Student: How does a nanobody grip a helical surface where greasy side chains lie among charged and polar ones? Burying the former pays, while burying the latter costs unless they find partners.

The target is a DUF1492 domain-containing protein from Agathobaculum: MTEVIMSKEELEHLRSLNRELEHDLRRLHELESAVSGRTSSISGLPHIGVLQDNVSLYISIIDELKRVIMDRVLESILEYAKLNAFINGIEDPLLRQILLYRYVDDLQWRQIAAQVGGDNTASSVRKIAERYLKTLPQGTAQKT

The starting nanobody is: EVQLVESGGGLVQAGGSLRLSCVASGIILSLFMMAWYRQPPGNERDWVATIIREYTLYADSVKGRFTVSRDNAKNTLYLQMNSLEPEDTATYYCWDVKAFIWGQGTLVTVSS

A model of the two together, with the target as the first chain:
Amino acid sequence: MTEVIMSKEELEHLRSLNRELEHDLRRLHELESAVSGRTSSISGLPHIGVLQDNVSLYISIIDELKRVIMDRVLESILEYAKLNAFINGIEDPLLRQILLYRYVDDLQWRQIAAQVGGDNTASSVRKIAERYLKTLPQGTAQKT
Amino acid sequence: EVQLVESGGGLVQAGGSLRLSCVASGIILSLFMMAWYRQPPGNERDWVATIIREYTLYADSVKGRFTVSRDNAKNTLYLQMNSLEPEDTATYYCWDVKAFIWGQGTLVTVSS
Repeated sequence: MTEVIMSKEELEHLRSLNRELEHDLRRLHELESAVSGRTSSISGLPHIGVLQDNVSLYISIIDELKRVIMDRVLESILEYAKLNAFINGIEDPLLRQILLYRYVDDLQWRQIAAQVGGDNTASSVRKIAERYLKTLPQGTAQKT
Repeated sequence: EVQLVESGGGLVQAGGSLRLSCVASGIILSLFMMAWYRQPPGNERDWVATIIREYTLYADSVKGRFTVSRDNAKNTLYLQMNSLEPEDTATYYCWDVKAFIWGQGTLVTVSS
């Protein structure tokens, strides 16, 4: 049985990373739509050259954003592997579910309470998670 | 419980094409961040492609030859493989990145 130790800060880092990835994907979609909209408004082929300079700039920005997204995907893969190994080492099934919903699915406490059911409330699932999180090491020694 | 099942593997001659499927079952999955990996015989798993929502990212070795697509109505992820080479011989796995769930894999053999 492999024991993986994580701090609360490491758990929150993964949620931040996931939110930034969502933001970057939305920005990528907006940029690609802008390129598509500019090209779709042209009915004559001889004018493609003028639009070409603007399209080249957007393509360059899009390519850079794709590289940033790929770097974050690779980081996310490593962090999710660590998180899942950590959570799978927890014996209490309710606690595992609460932490998965919170840190993998990024649910609000109210949503987690609805998913786990029973007599659980937003306050009760939060307290269960926070009580456990207090038992974790404080601060990660960042010797990278 | 969430499960991923790959299919569509088989024997194909070099230059041929094959389409793999990965069907997700169980609770509603976010096919938000899914990946294809492959494991050549006797080697480690190699990353092939990732799909994030509608955006796809590919390993350099497969760019232009492989295409990932998704059918949300069928909860299915596809890998279209064209211009196959013997080096593409591997067991192919789909992977739900956030849930850290692997399928059982489907074998692709490319003969010269």

Tutor: It needs to match both shape and chemistry. All structures and binding effects here are computed, not measured. Numbering is sequential along each chain, with no antibody scheme. Every change is in the binder, and each variant is compared with the baseline, the best design so far.

Student: What does Leu57Ser do in CDR2?

Tutor: It is predicted to impair binding. A hydrophobic side chain becomes small and polar, but neither the start nor this variant has a reliable pose, so no particular contact can be blamed.

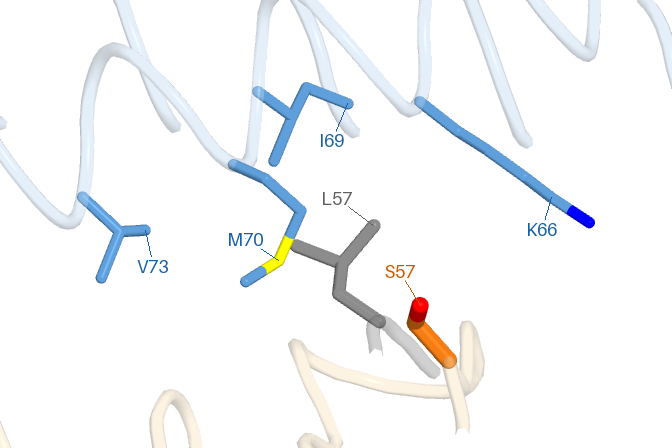
Leu57Ser near target Lys66, Ile69, Met70 and Val73, with the old side chain gray, the new one orange and target residues blue. Only one of the repeated predictions is pictured each time, with dashes for its possible hydrogen bonds; the text follows the consensus of the predictions, so the two can differ.

Student: And Glu54Lys, in the same loop?

Tutor: That is a predicted loss. The charge reverses, but with the docking still uncertain, the cause is unclear.

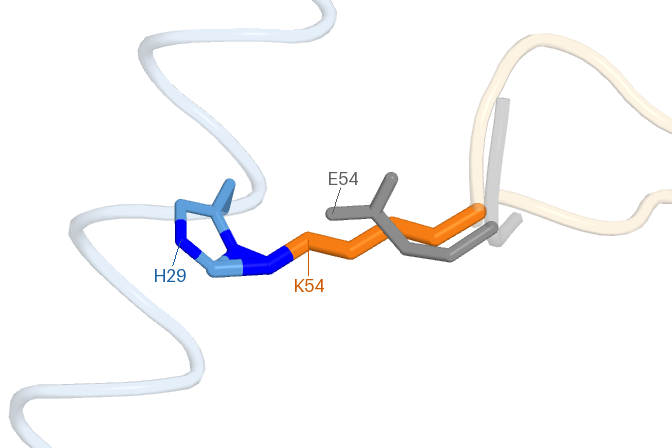
Glu54Lys beside target His29.

Student: What about Tyr55Gly next door?

Tutor: It is a poorer predicted binder. Glycine removes the ring and loosens the backbone; either might matter, though there is no dependable pose to check.

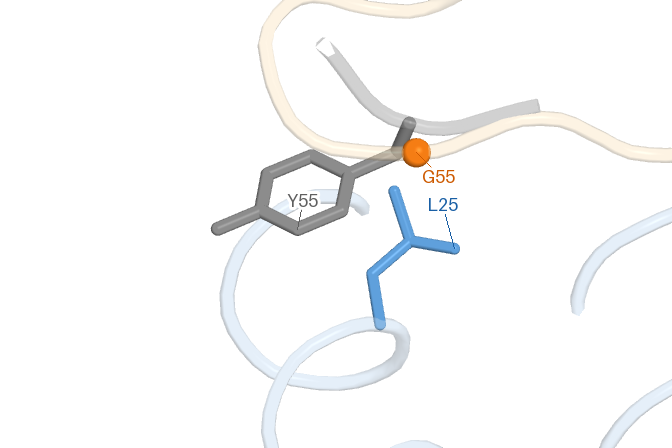
Tyr55Gly near target Leu25, with the old binder laid onto the new pose.

Student: How does Leu57Asp fare?

Tutor: It is predicted to weaken binding. Placement remains uncertain, but together with serine, this suggests a preference for a nonpolar side chain here.

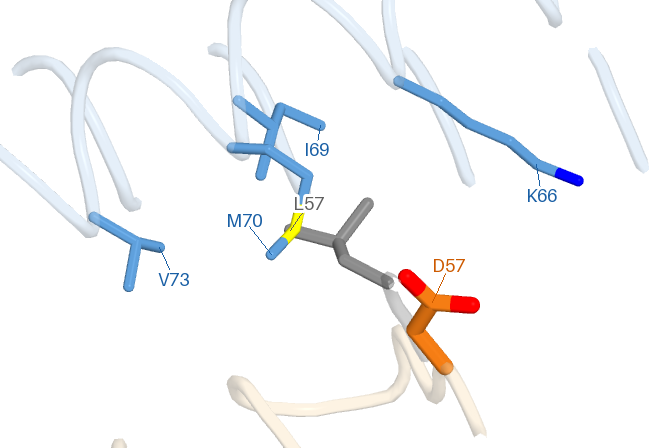
Leu57Asp with target Lys66, Ile69, Met70 and Val73.

Student: And Tyr55Arg?

Tutor: Another predicted loss, also without a settled pose. A long, positively charged side chain apparently does not substitute for the ring.

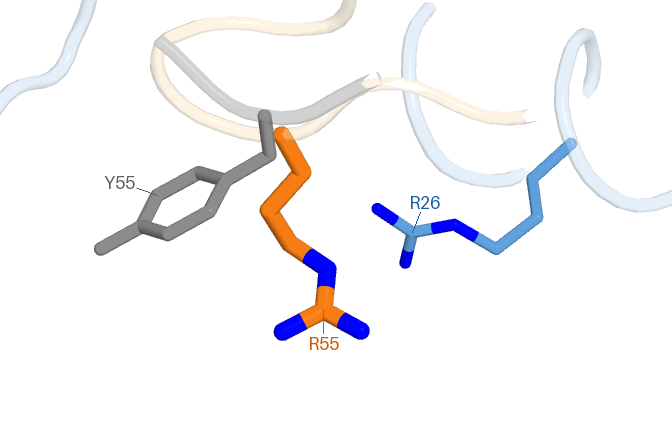
Tyr55Arg near target Arg26, with the old binder superimposed on the new pose.

Student: What about Phe32Met/Ala99Pro/Phe100Ile, across CDR1 and CDR3?

Tutor: The combination is predicted to impair binding. Two rings disappear and proline constrains the backbone, but their effects cannot be separated, and no contacts are trustworthy.

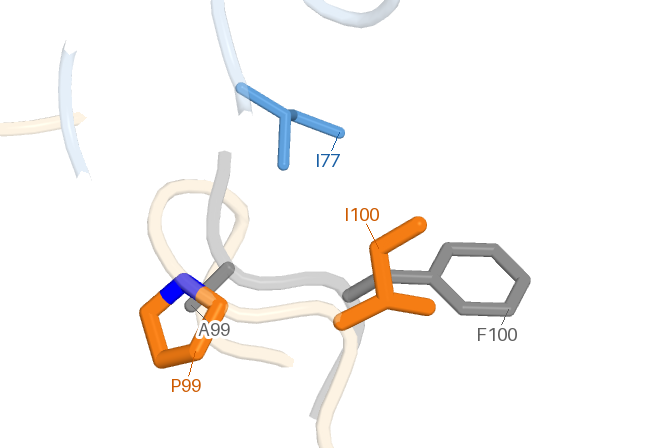
Ala99Pro/Phe100Ile near target Ile77, with the old binder laid onto the new pose.

Student: And Phe100Tyr alone?

Tutor: Predicted binding is essentially unchanged, so phenylalanine stays. The added hydroxyl leaves the docking unresolved.

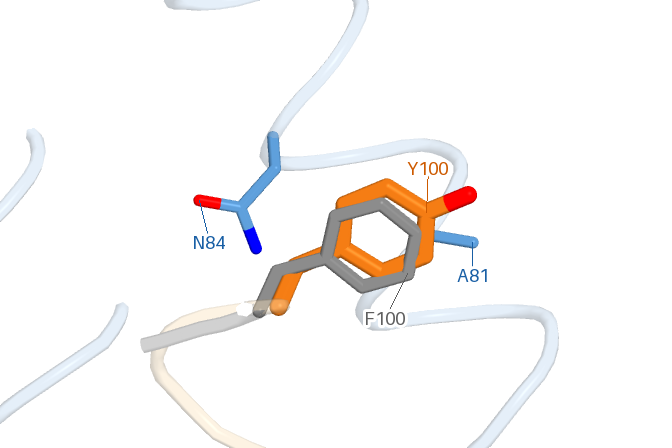
Phe100Tyr beside target Ala81 and Asn84.

Student: What comes of Ile52Val/Trp95Phe/Lys98Leu?

Tutor: A poorer predicted binder. It trims a side chain in each of CDR2 and CDR3 and removes a CDR3 charge, with no reliable structure to show which matters.

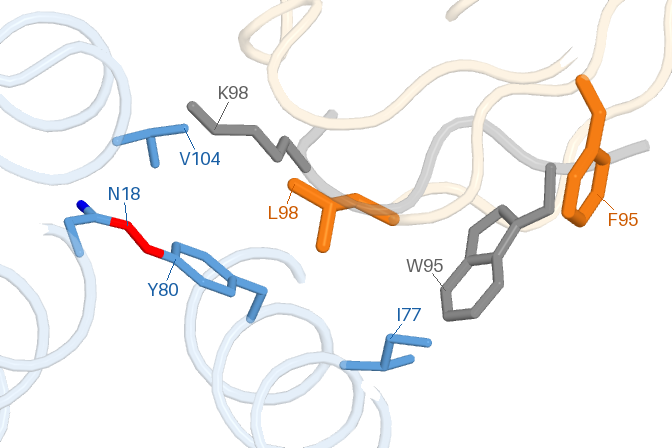
Trp95Phe/Lys98Leu with target Asn18, Ile77, Tyr80 and Val104.

Student: How about Met34Thr in CDR1?

Tutor: It brings a large predicted gain and becomes the baseline. The nanobody now has a credible pose, yet its Thr34 makes no consistent contact with the target. The smaller, branched residue may act indirectly, perhaps by settling nearby loops.

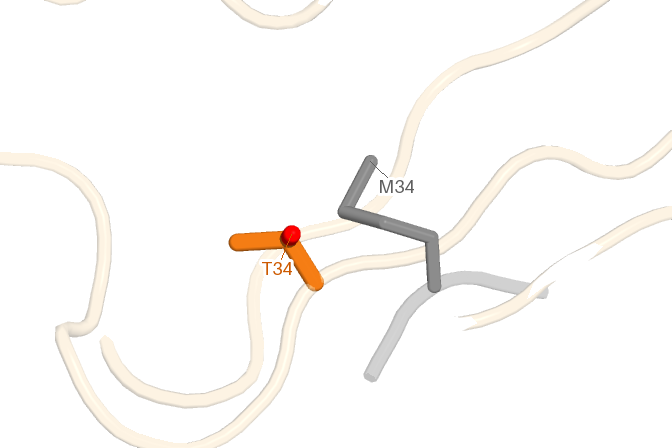
Met34Thr, with no target residue close enough to be drawn.

Student: On that baseline, what does Lys98Arg do?

Tutor: It is predicted to weaken binding greatly. Both side chains form a salt bridge with target Asp105 and touch Val104, but arginine lies against target Tyr101 instead of Leu100. Charge alone seems insufficient; lysine's slimmer tip may fit better.

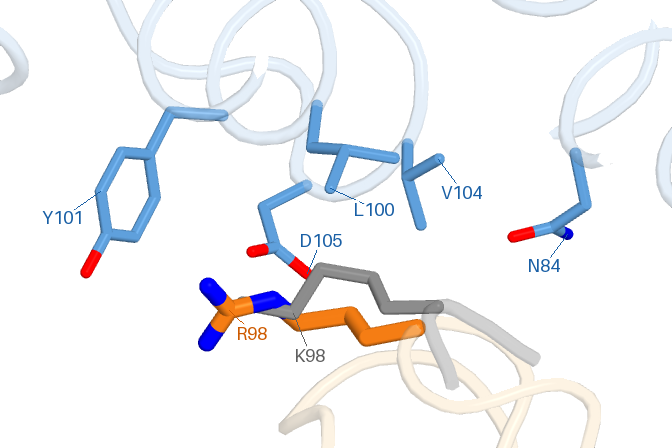
Lys98Arg among target Leu100, Tyr101, Val104 and Asp105.

Student: And its CDR3 neighbor, Val97Trp?

Tutor: That is a large predicted loss. Valine rests against target Tyr80, whereas the tryptophan variant no longer docks convincingly. The fused rings may be too broad for this space.

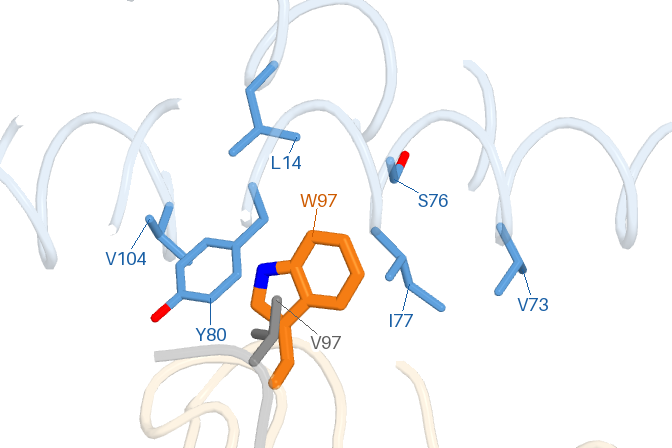
Val97Trp among target Ser76, Ile77, Tyr80 and Val104.

Student: What about Ile52Val by itself?

Tutor: It is a much poorer predicted binder. Either residue touches target Leu21 and Leu25. Elsewhere, binder Phe100 loses target Tyr80 and gains Asn88, while binder Val97 gains target Val104. One missing carbon may loosen the hydrophobic fit, though these contacts hardly explain so large an effect.

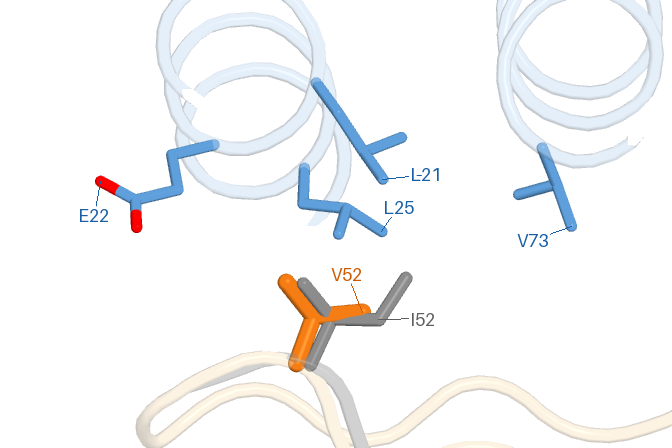
Ile52Val with target Leu21, Glu22, Leu25 and Val73.

Student: And Ile52Val/Arg53Gly/Tyr55Thr?

Tutor: It is predicted to impair binding severely, and the pose becomes unreliable. In the baseline, binder Arg53 forms a salt bridge with target Glu22 and a hydrogen bond to the backbone of target Asp105. Binder Tyr55 lies across target Leu25, Arg26 and His29. Removing those side chains plausibly hurts, but Ile52Val is already costly alone.

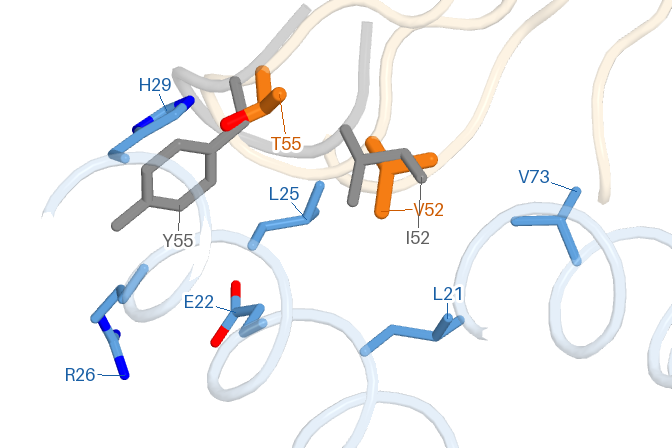
Ile52Val/Tyr55Thr near target Leu21, Leu25, Arg26 and His29.

Student: How does Leu57Gln compare?

Tutor: It is a predicted loss. Leucine touches target Leu25 and Ile69, while glutamine keeps only Leu25. As with serine and aspartate, a polar group seems ill suited to this greasy patch.

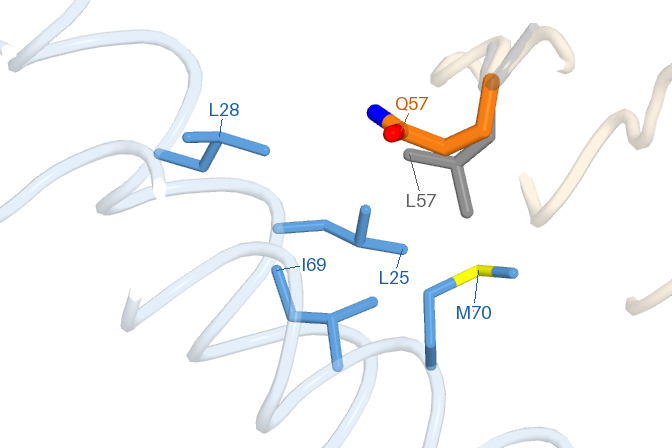
Leu57Gln with target Leu25, Leu28, Ile69 and Met70.

Student: What does Leu31Ile do in CDR1?

Tutor: Predicted binding stays about level, and the baseline stands. Both isomers touch target Asp105 and hydrogen-bond to it through their backbone, which may explain why the branching matters little.

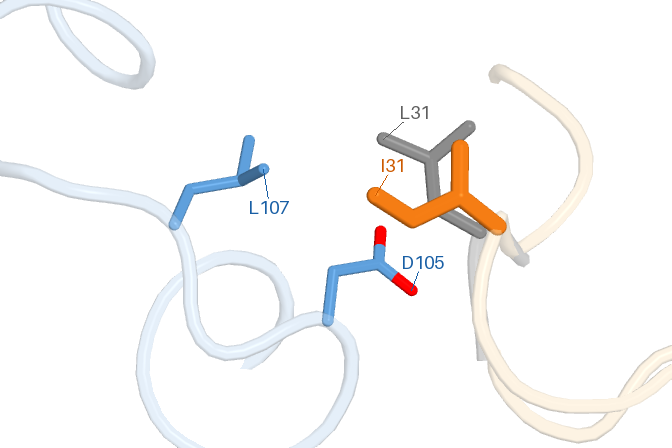
Leu31Ile beside target Asp105 and Leu107.

Student: And Leu31Phe/Tyr58Ser/Val97Lys?

Tutor: This is predicted to improve binding, and all three changes carry forward. Binder Phe31 keeps the contacts with target Asp105 and adds Tyr101, Leu107 and Gln115. Binder Lys97 still touches target Tyr80, reaches Val104, and hydrogen-bonds to Asn18 and Ser76. Position 58, in CDR2, has no lasting target contact before or after.

Elsewhere, binder Phe32 trades target Tyr80 for Leu21, binder Met33 meets target Val73, and binder Arg53 gains a hydrogen bond to the backbone of target Asp106. Wider packing and new polar partners could both help, but no single change can take the credit.

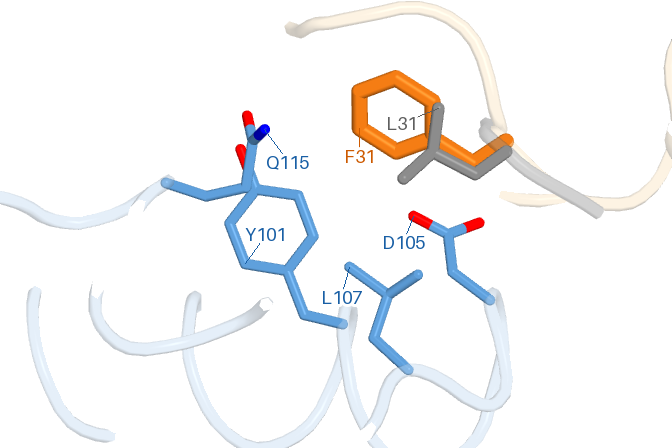
Leu31Phe among target Tyr101, Asp105, Leu107 and Gln115.

Student: What happens with Ser30Pro/Tyr55Arg/Phe100Met?

Tutor: It is predicted to weaken binding. Proline removes the hydrogen bond from binder Ser30 to target Asp105, while arginine keeps the tyrosine's neighbors. Binder Met100 retains target Tyr80 and Asn84 but exchanges Ile77 and Ala81 for Leu83, Leu100 and Val104.

The pose shifts, and despite some new packing elsewhere, binder Phe31 loses target Tyr101 and Asp105, backbone hydrogen bond included. A disturbed CDR1 is one plausible cause, though the changes are not isolated.

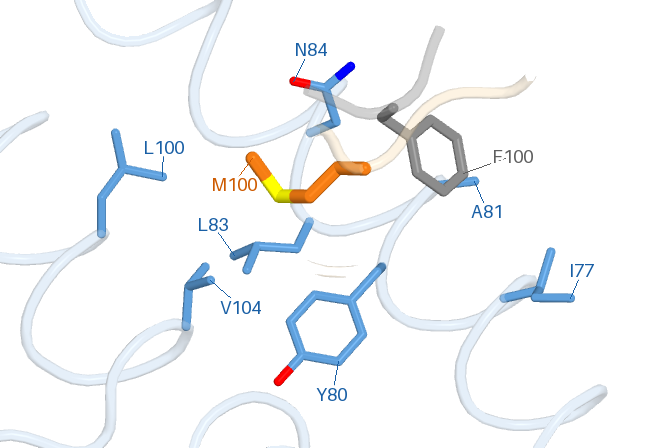
Phe100Met with target Ile77, Tyr80, Leu83, Asn84, Leu100 and Val104.

Student: What about Lys97Tyr?

Tutor: It is a better predicted binder and becomes the baseline. Tyrosine keeps the hydrogen bonds to target Asn18 and Ser76 and the contacts with Tyr80 and Val104, then adds target Ile77 and a bond to the Ser76 backbone. Binder Leu57 regains target Ile69, and the backbone of binder Lys98 bonds to target Tyr80, although binder Arg53 loses its bond to target Asp106.

A single ring tipped with a hydroxyl seems to suit this mixed pocket. It is narrower than tryptophan and reaches the polar partners without burying a charge.

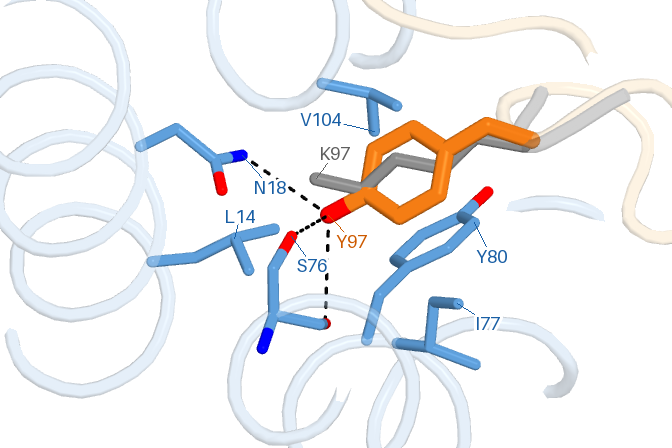
Lys97Tyr among target Asn18, Ser76, Ile77, Tyr80 and Val104.

Student: Which design is best overall?

Tutor: That one, which carries Leu31Phe/Met34Thr/Tyr58Ser/Val97Tyr relative to the start. It is a far better predicted binder, with a confidently modelled interface.

Its sequence is: EVQLVESGGGLVQAGGSLRLSCVASGIILSFFMTAWYRQPPGNERDWVATIIREYTLSADSVKGRFTVSRDNAKNTLYLQMNSLEPEDTATYYCWDYKAFIWGQGTLVTVSS

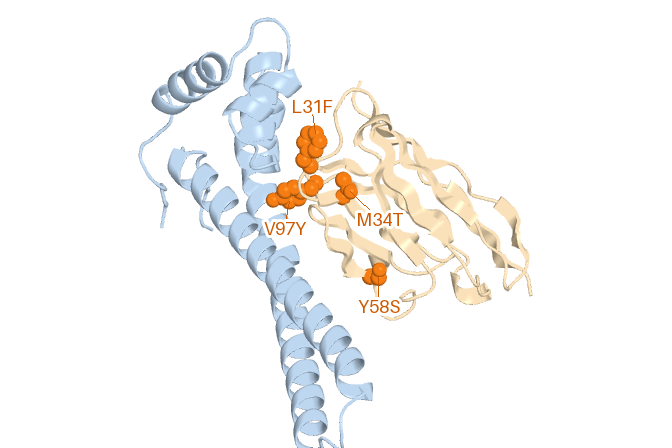
The whole final complex, with the target pale blue, the binder pale orange and side chains that differ from the start as orange spheres.

Student: So what does this target want from a binder?

Tutor: The predictions favor closely fitted hydrophobic side chains along its helices. Binder Ile52 and Leu57 cover target Leu21, Leu25 and Ile69, with the ring of binder Tyr55 alongside. Binder Trp95 and Phe100 meet target Ile77, and binder Tyr97 combines packing with hydrogen bonds.

They also favor partners for the target's acids: binder Arg53 for Glu22, and binder Ser30, Lys98 and the Phe31 backbone for Asp105. Support for the Phe31 ring comes only from a combined variant. Threonine is favored over methionine at binder position 34, despite lacking a steady contact.

The predictions argue against polar residues at binder position 57, shortening Ile52, removing the Tyr55 ring, tryptophan at 97 and arginine at 98. Even substitutions that look conservative can carry a large predicted cost on this surface.